# Mutations in a minibinder against a HypC/HybG/HupF chaperone

The target was a HypC/HybG/HupF family hydrogenase formation chaperone from Pseudomonadota.

Target sequence: MCIGIPMQLVEPRGEMAVCQGMGRTALVDLMLVGEQPVGSWLLVFLDTAREVLTAEHARQINDALLAVNLAMQGETQLDDLFADLVNREPQLPAFLR

Starting binder: MSEERYYELIAGFIDPLKLVLGPERAEEFERRMEEAERRGLWDDPREQLRRAIEIAVEILRRA

Structure prediction before any mutation:
């Protein structure tokens, strides 16, 4: 399954970098975004950084990824998840912060 | 729902969800979301979020 994953740059390696995210470590190609400082959040697809993310945007993507992973497991209680998302306030639920 | 509430949901969940899907799947996702809106099936934020996740999952499972 090919999806976008937010990963944080931990060590530059020339035109690539060691990055961590979603419990994984990967060597990521920086060709499309250029060199980035340690701690940068990157949207990684097929081991290539596609764009640079703010920390808030990376968190939002992680939360969307969590919701998709739960739904992909079948008997996930999507109704409970969505009820919490909407019934509280106009802002996003805690898992989406 | 108000237009301001809708934009908050888009910025905080649906746009990030499209980034998870990637460009090709995001295009199909947008088309399916627009179809649901035009059919009047989307009348509160809970339904919009539910449908967004269900559509994304259907697209991912077909790959």
């Amino acid at each position: 399954m090919c999806i976008g994953i937010p990963m944080q740059l931990v060590e530059p390696r020339g035109e690539m970098a060691v990055c961590q995210g979603m419990g994984r470590t990967a060597l990521v190609d920086l060709m499309l975004v250029g060199e980035q400082p340690v701690g940068s959040w990157l949207l990684v697809f097929l081991d290539t950084a596609r764009e640079v993310l703010t920390a808030e945007h990376a968190r939002q993507i992680n939360d969307a990824l969590l919701a998709v992973n739960l739904a992909m497991q079948g008997e996930t209680q999507l109704d409970d998840l969505f009820a919490d998302l909407v019934n509280r306030e106009p802002q996003l639920p805690a898992f989406l912060r | 729902m108000s237009e301001e509430r809708y934009y908050e949901l888009i910025a905080g969940f649906i746009d990030p969800l499209k980034l998870v899907l990637g460009p090709e799947r995001a295009e199909e996702f947008e088309r399916r979301m627009e179809e649901a809106e035009r059919r009047g099936l989307w009348d509160d934020p809970r339904e919009q979020l539910r449908r967004a996740i269900e559509i994304a999952v259907e697209i991912l499972r077909r790959a």

All structures and binding outcomes were predicted computationally, not measured.

## Met1Pro, Tyr6Gln and Val20Ile

Once the binder had proline in place of Met1, glutamine in place of Tyr6 and isoleucine in place of Val20, its predicted interaction stayed about level with the starting design, which remained the current lead. Val20 lay against target Ile3 and Leu65, with a backbone hydrogen bond to target Gly4. Isoleucine kept these and added target Ile61 and Ala64, while Pro1 and Gln6 newly reached target Val86. The contacts did not explain the absence of a gain.

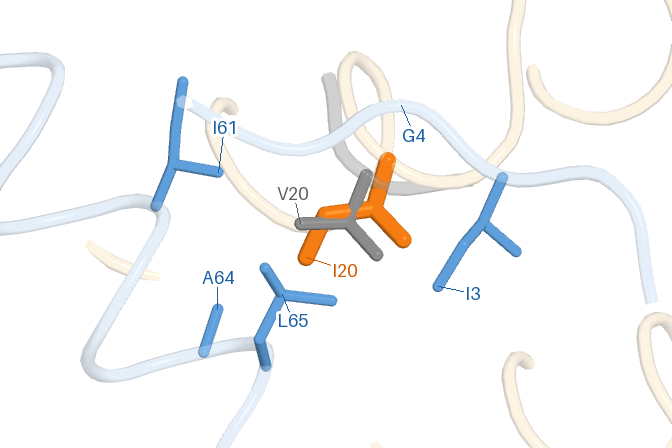
Isoleucine (orange) in place of Val20 (gray), with target Ile3, Gly4, Ile61, Ala64 and Leu65 (blue). Here and below, any dashes link polar atoms that lie close in one sampled model; the discussion ignores those that don't recur across predictions.

## Tyr6Gln, Leu9Ala and Val20Ile

For the candidate with glutamine in place of Tyr6, alanine in place of Leu9 and isoleucine in place of Val20, modelled binding was essentially unchanged. Ile20 again extended its packing, but Ala9 lost leucine's faint contact with target Leu92, and Gln6 found no steady partner. None was retained.

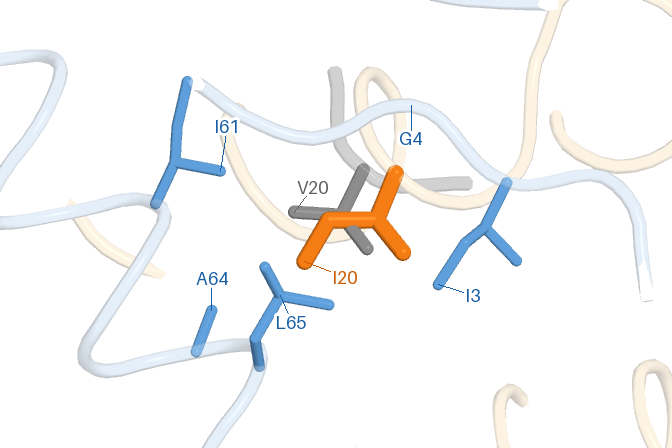
Isoleucine in place of Val20, with target Ile3, Ile61, Ala64 and Leu65.

## Leu9Ala

Set against the current lead, the candidate with only alanine in place of Leu9 showed inferior predicted binding. It could not be placed reliably on the target. Leu9 had merely grazed target Leu92, so its bulk may have mattered more than that contact implied, and the previous candidate's other mutations may have offset the loss.

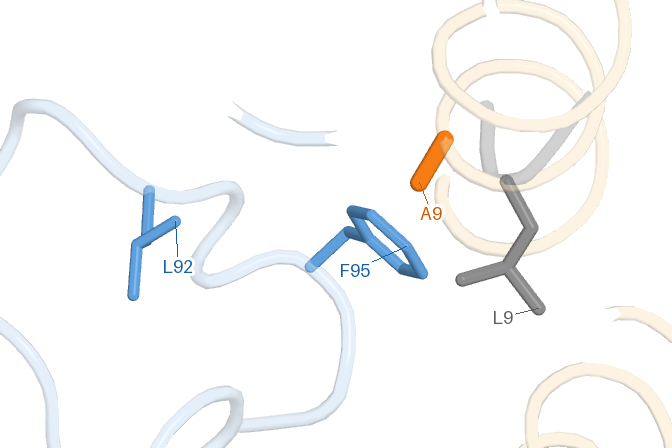
Alanine in place of Leu9, with target Leu92 and Phe95.

## Pro16Leu, Arg25Leu and Glu27Arg

With leucine in place of both Pro16 and Arg25, and arginine in place of Glu27, the predicted interaction was undermined. Pro16 had rested on target Gln60 and Ile61, and Arg25 had donated a hydrogen bond to the backbone of target Cys2, which a leucine side chain cannot do. The new binding geometry was uncertain, as was the cause.

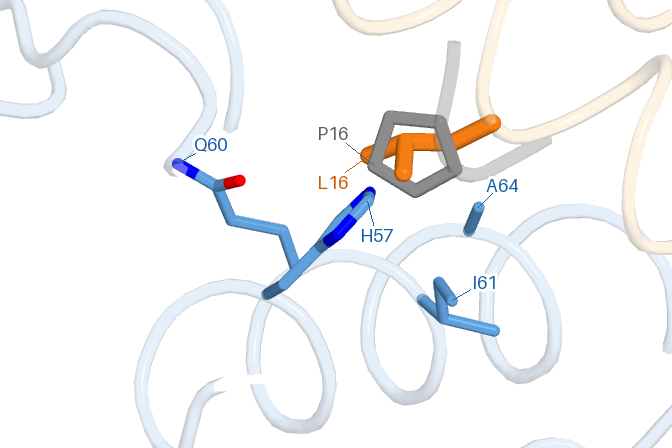
Leucine in place of Pro16, with target His57, Gln60, Ile61 and Ala64.

## Arg46Ala

For the candidate with alanine in place of Arg46, the interface was predicted to bind no differently, and the current lead stood. Both residues only brushed target Phe82 and Val86, suggesting that arginine contributed little in this setting.

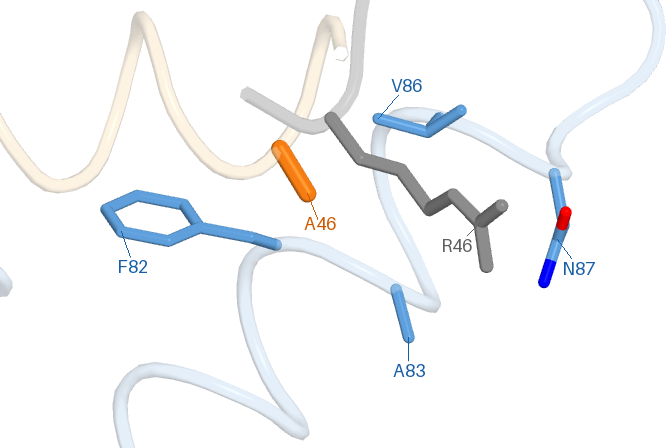
Alanine in place of Arg46, with target Phe82, Ala83, Val86 and Asn87.

## Arg5Glu, Gly12Glu and Pro16Leu

Compared with the current lead, glutamate in place of both Arg5 and Gly12, with leucine in place of Pro16, gave far inferior computed binding. No dependable complex emerged. Glutamate cannot donate Arg5's hydrogen bond to the backbone of target Pro90, and larger residues at binder positions 12 and 16 may have crowded target Gln60.

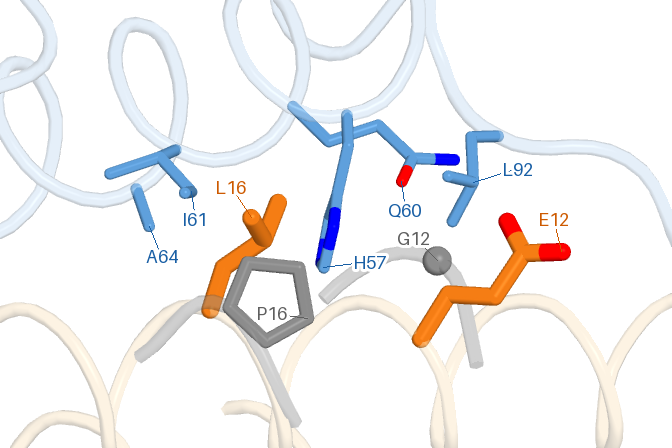
Leucine in place of Pro16 and glutamate in place of Gly12, overlaid on the earlier pose, with target His57, Gln60 and Ile61.

## Arg25Tyr, Leu49Trp and Ile53Tyr

Once tyrosine stood in place of both Arg25 and Ile53, and tryptophan in place of Leu49, the predicted interaction was severely weakened. Leu49 and Ile53 had both leaned on target Phe82. Two large rings may have overfilled that space, though the unresolved pose left this untested.

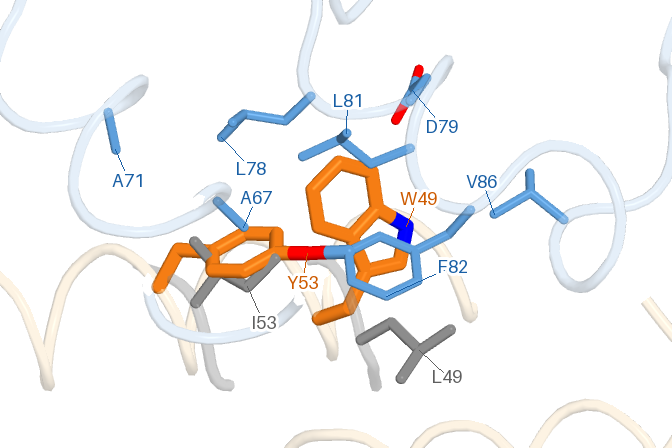
Tyrosine in place of Ile53 and tryptophan in place of Leu49, with target Ala67, Leu78, Leu81 and Phe82.

## Ile53Val and Arg61Met

For the candidate with valine in place of Ile53 and methionine in place of Arg61, the modelled interface bound better, making it the current lead. Val53 kept target Phe82 and added target Ala67, while binder Arg46 and Val57 gained target Ala83 and Val68, respectively. Met61 lost arginine's hydrogen bond to the backbone of target Met72 and only skimmed that residue. The binder's third helix may have settled more snugly, but neither mutation was isolated.

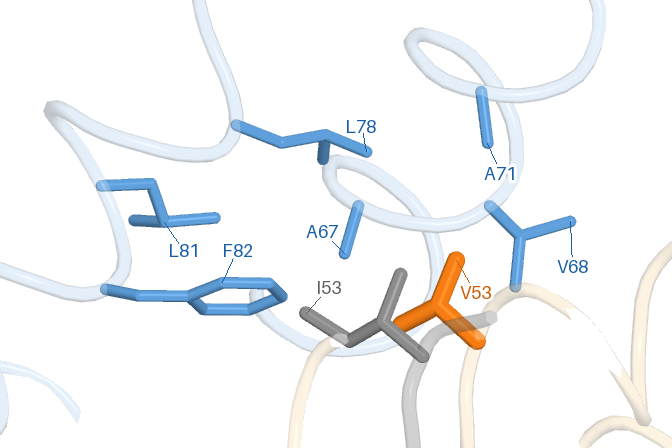
Valine in place of Ile53, with target Ala67, Val68 and Phe82.

## Arg5Glu, Tyr6Gln and Leu60Ile

Against the current lead, glutamate in place of Arg5, glutamine in place of Tyr6 and isoleucine in place of Leu60 gave much poorer predicted binding. Leu60 had packed against target Met1, a fit that branching nearer the backbone might disturb. Arg5 by then scarcely reached target Pro90. Without a trustworthy pose, the cause stayed open.

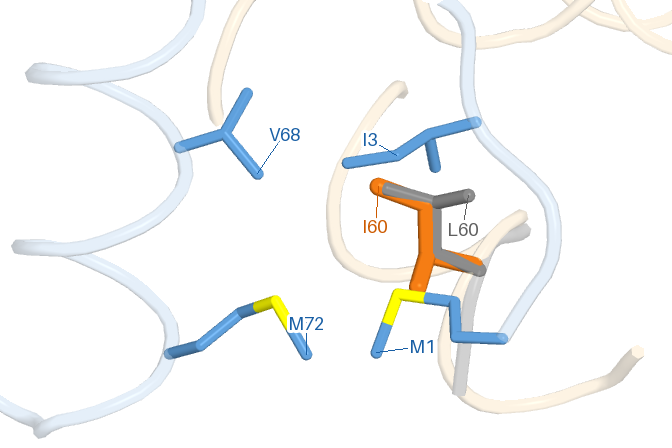
Isoleucine in place of Leu60, overlaid on the earlier pose, with target Met1, Ile3, Val68 and Met72.

## Met1Pro

With proline in place of Met1, the predicted interaction was preserved, and the mutation was not adopted. Only a marginal contact with target Val86 disappeared, consistent with a minor role for the binder's first residue.

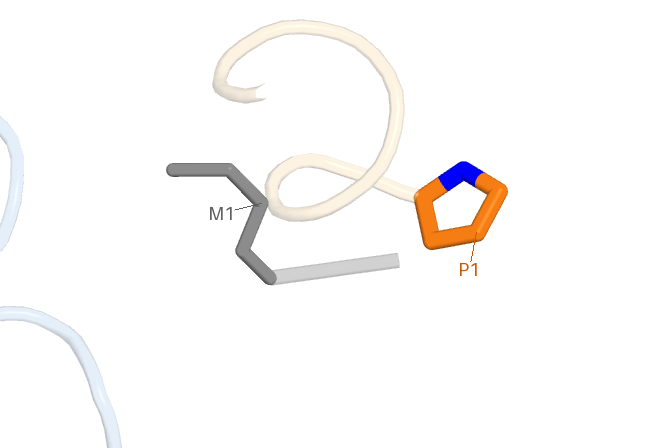
Proline in place of Met1, with the old binder overlaid on the new pose and no target residue close enough to draw.

## Pro16Leu, Leu19Ile and Leu49Phe

For the candidate with leucine in place of Pro16, isoleucine in place of Leu19 and phenylalanine in place of Leu49, computed binding was far worse. Its placement was unreliable. Pro16 and Leu19 had shared target Ile61, with Leu19 also covering target Leu43, so reshaping both may have spoiled a close fit.

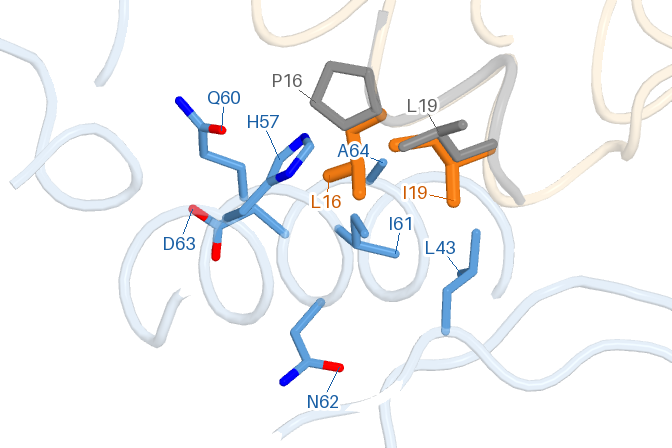
Leucine in place of Pro16 and isoleucine in place of Leu19, overlaid on the earlier pose, with target Leu43, Gln60 and Ile61.

## Phe13Tyr, Leu19Gln and Val20His

Relative to the current lead, tyrosine in place of Phe13, glutamine in place of Leu19 and histidine in place of Val20 gave inferior predicted binding. Phe13 had covered target Ala64, Ala67 and Leu85, and the other two also faced nonpolar side chains. No clear pose resulted, but burying polar groups there would probably cost hydration without repaying it in hydrogen bonds.

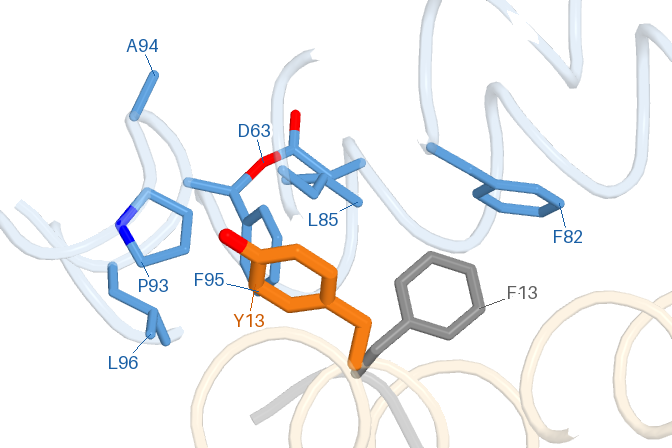
Tyrosine in place of Phe13, overlaid on the earlier pose, with target Asp63, Phe82, Leu85 and Leu96.

## Pro16Leu and Leu60Ile

Once leucine was in place of Pro16 and isoleucine in place of Leu60, the modelled interaction was greatly undermined. Packing on target Gln60, Ile61 and Met1 gave way to an uncertain arrangement. Every candidate carrying either mutation fared worse, although neither was tested alone.

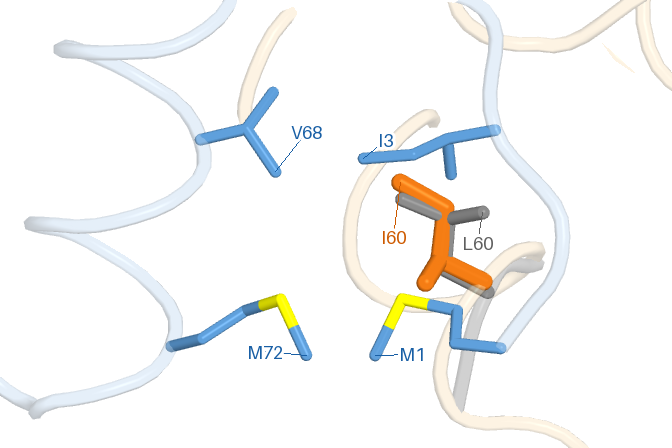
Isoleucine in place of Leu60, overlaid on the earlier pose, with target Met1 and Met72.

## Pro16Ser, Arg25Ile and Val53Tyr

For the candidate with serine in place of Pro16, isoleucine in place of Arg25 and tyrosine in place of Val53, the interface was predicted to bind far worse. The complex was poorly defined. Isoleucine could not supply Arg25's hydrogen bond, and tyrosine may again have been too large beside target Ala67 and Phe82.

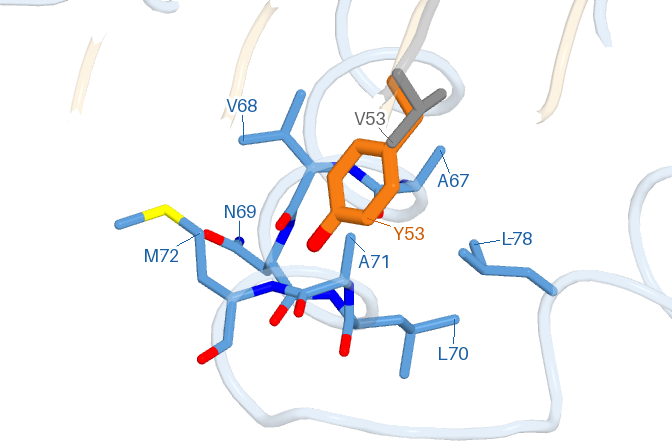
Tyrosine in place of Val53, overlaid on the earlier pose, with target Ala67, Val68, Ala71 and Leu78.

## Pro16Ser, Arg46Ile and Val53Leu

Set against the current lead, serine in place of Pro16, isoleucine in place of Arg46 and leucine in place of Val53 gave superior predicted binding, and all were carried forward. Leu53 kept valine's partners and added target Val68, Ala71 and Leu78, plausibly filling a nonpolar hollow. Ser16 retained only target Ile61, and Ile46 only target Phe82. Their separate contributions were unknown.

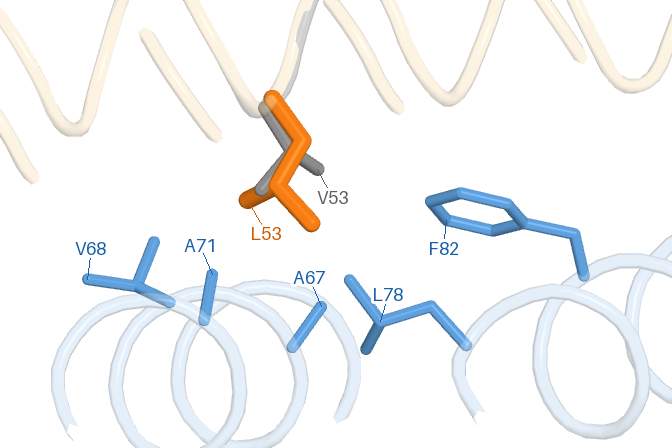
Leucine in place of Val53, with target Ala67, Val68, Ala71, Leu78 and Phe82.

## Val20Ile

With isoleucine in place of Val20, the predicted interaction was strengthened, and this candidate became the current lead. One extra carbon brought target Ile61 and Ala64 within reach while valine's contacts persisted, probably burying more nonpolar surface. Accompanying mutations or a different background may have masked this benefit earlier.

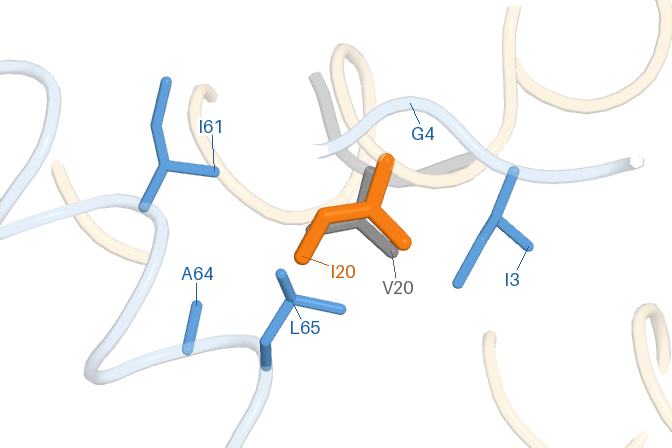
Isoleucine in place of Val20, with target Ile3, Gly4, Ile61, Ala64 and Leu65.

## Tyr6Gln

For the candidate with glutamine in place of Tyr6, the modelled interface bound better, and the mutation was kept. Both residues lay against target Val86, so contacts did not explain the gain. Glutamine's greater helix propensity was one possible reason.

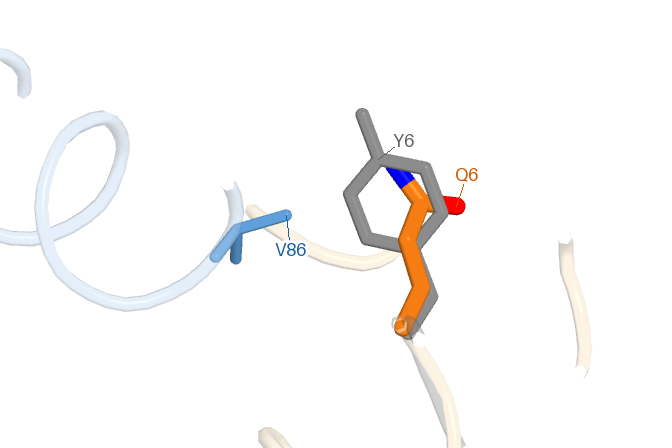
Glutamine in place of Tyr6, with target Val86.

## Met1Pro, Ile46Arg and Leu49Phe

Compared with the current lead, proline in place of Met1, arginine in place of Ile46 and phenylalanine in place of Leu49 gave superior computed binding, and all were retained. Phe49 spread from target Phe82 onto target Leu81 and Leu85, a nonpolar patch suited to a broad ring. Arg46 exchanged isoleucine's contact with target Ala83 for packing on target Phe82 and a salt bridge to target Asp79. Pro1 touched target Val86 and Asn87 more lightly than methionine had. No single mutation could be credited.

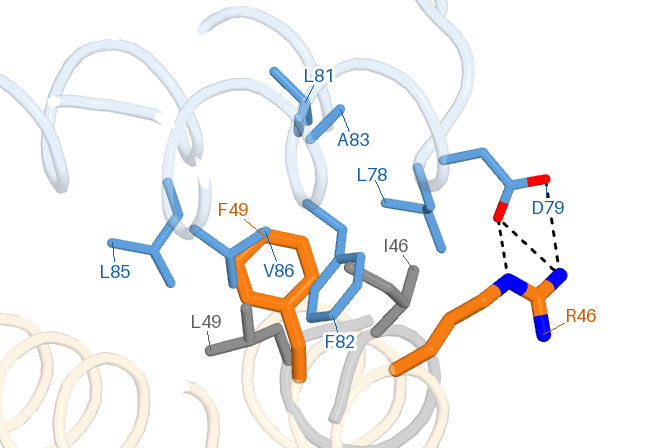
Phenylalanine in place of Leu49 and arginine in place of Ile46, with target Asp79, Leu81, Phe82 and Leu85.

## Final design and target preferences

This last candidate was the best overall, with far better predicted binding than the start.

Final binder: PSEERQYELIAGFIDSLKLILGPERAEEFERRMEEAERRGLWDDPREQFRRALEIAVEILMRA

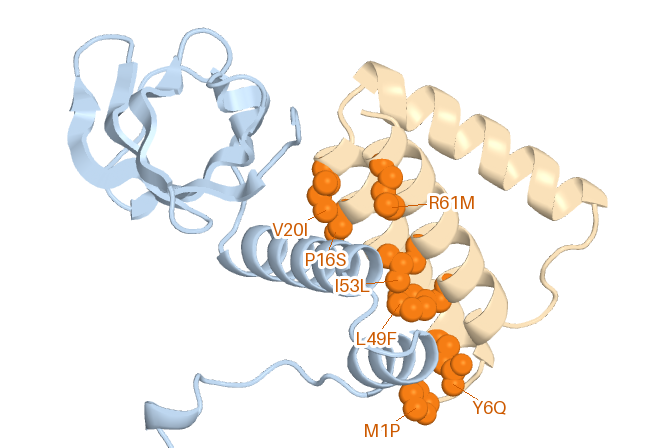
The final complex, with the target pale blue, the binder pale orange and side chains that differ from the start as orange spheres.

The predictions favored a largely nonpolar binder face with closely matched side-chain sizes. Phe13, Leu19 and Ile20 covered the target surface around Ile3, Leu43, Ile61, Ala64 and Leu65. Leu53, Val57 and Leu60 followed the target helix from Ala67 to Met72, and aromatic Phe49 lay over target Leu81, Phe82 and Leu85. Favored polar residues were Gln6 beside target Val86, Arg25 bonded to the target backbone and Arg46 paired with target Asp79. Binder position 16 accommodated compact proline or serine.

The predictions disfavored shortening Leu9 to alanine on its own. Less certainly, because these were tested only in combination, they disfavored binders with Leu16, Tyr53, Trp49, Ile60, Glu5 or Glu12, with more polar residues at positions 13, 19 and 20, or without Arg25.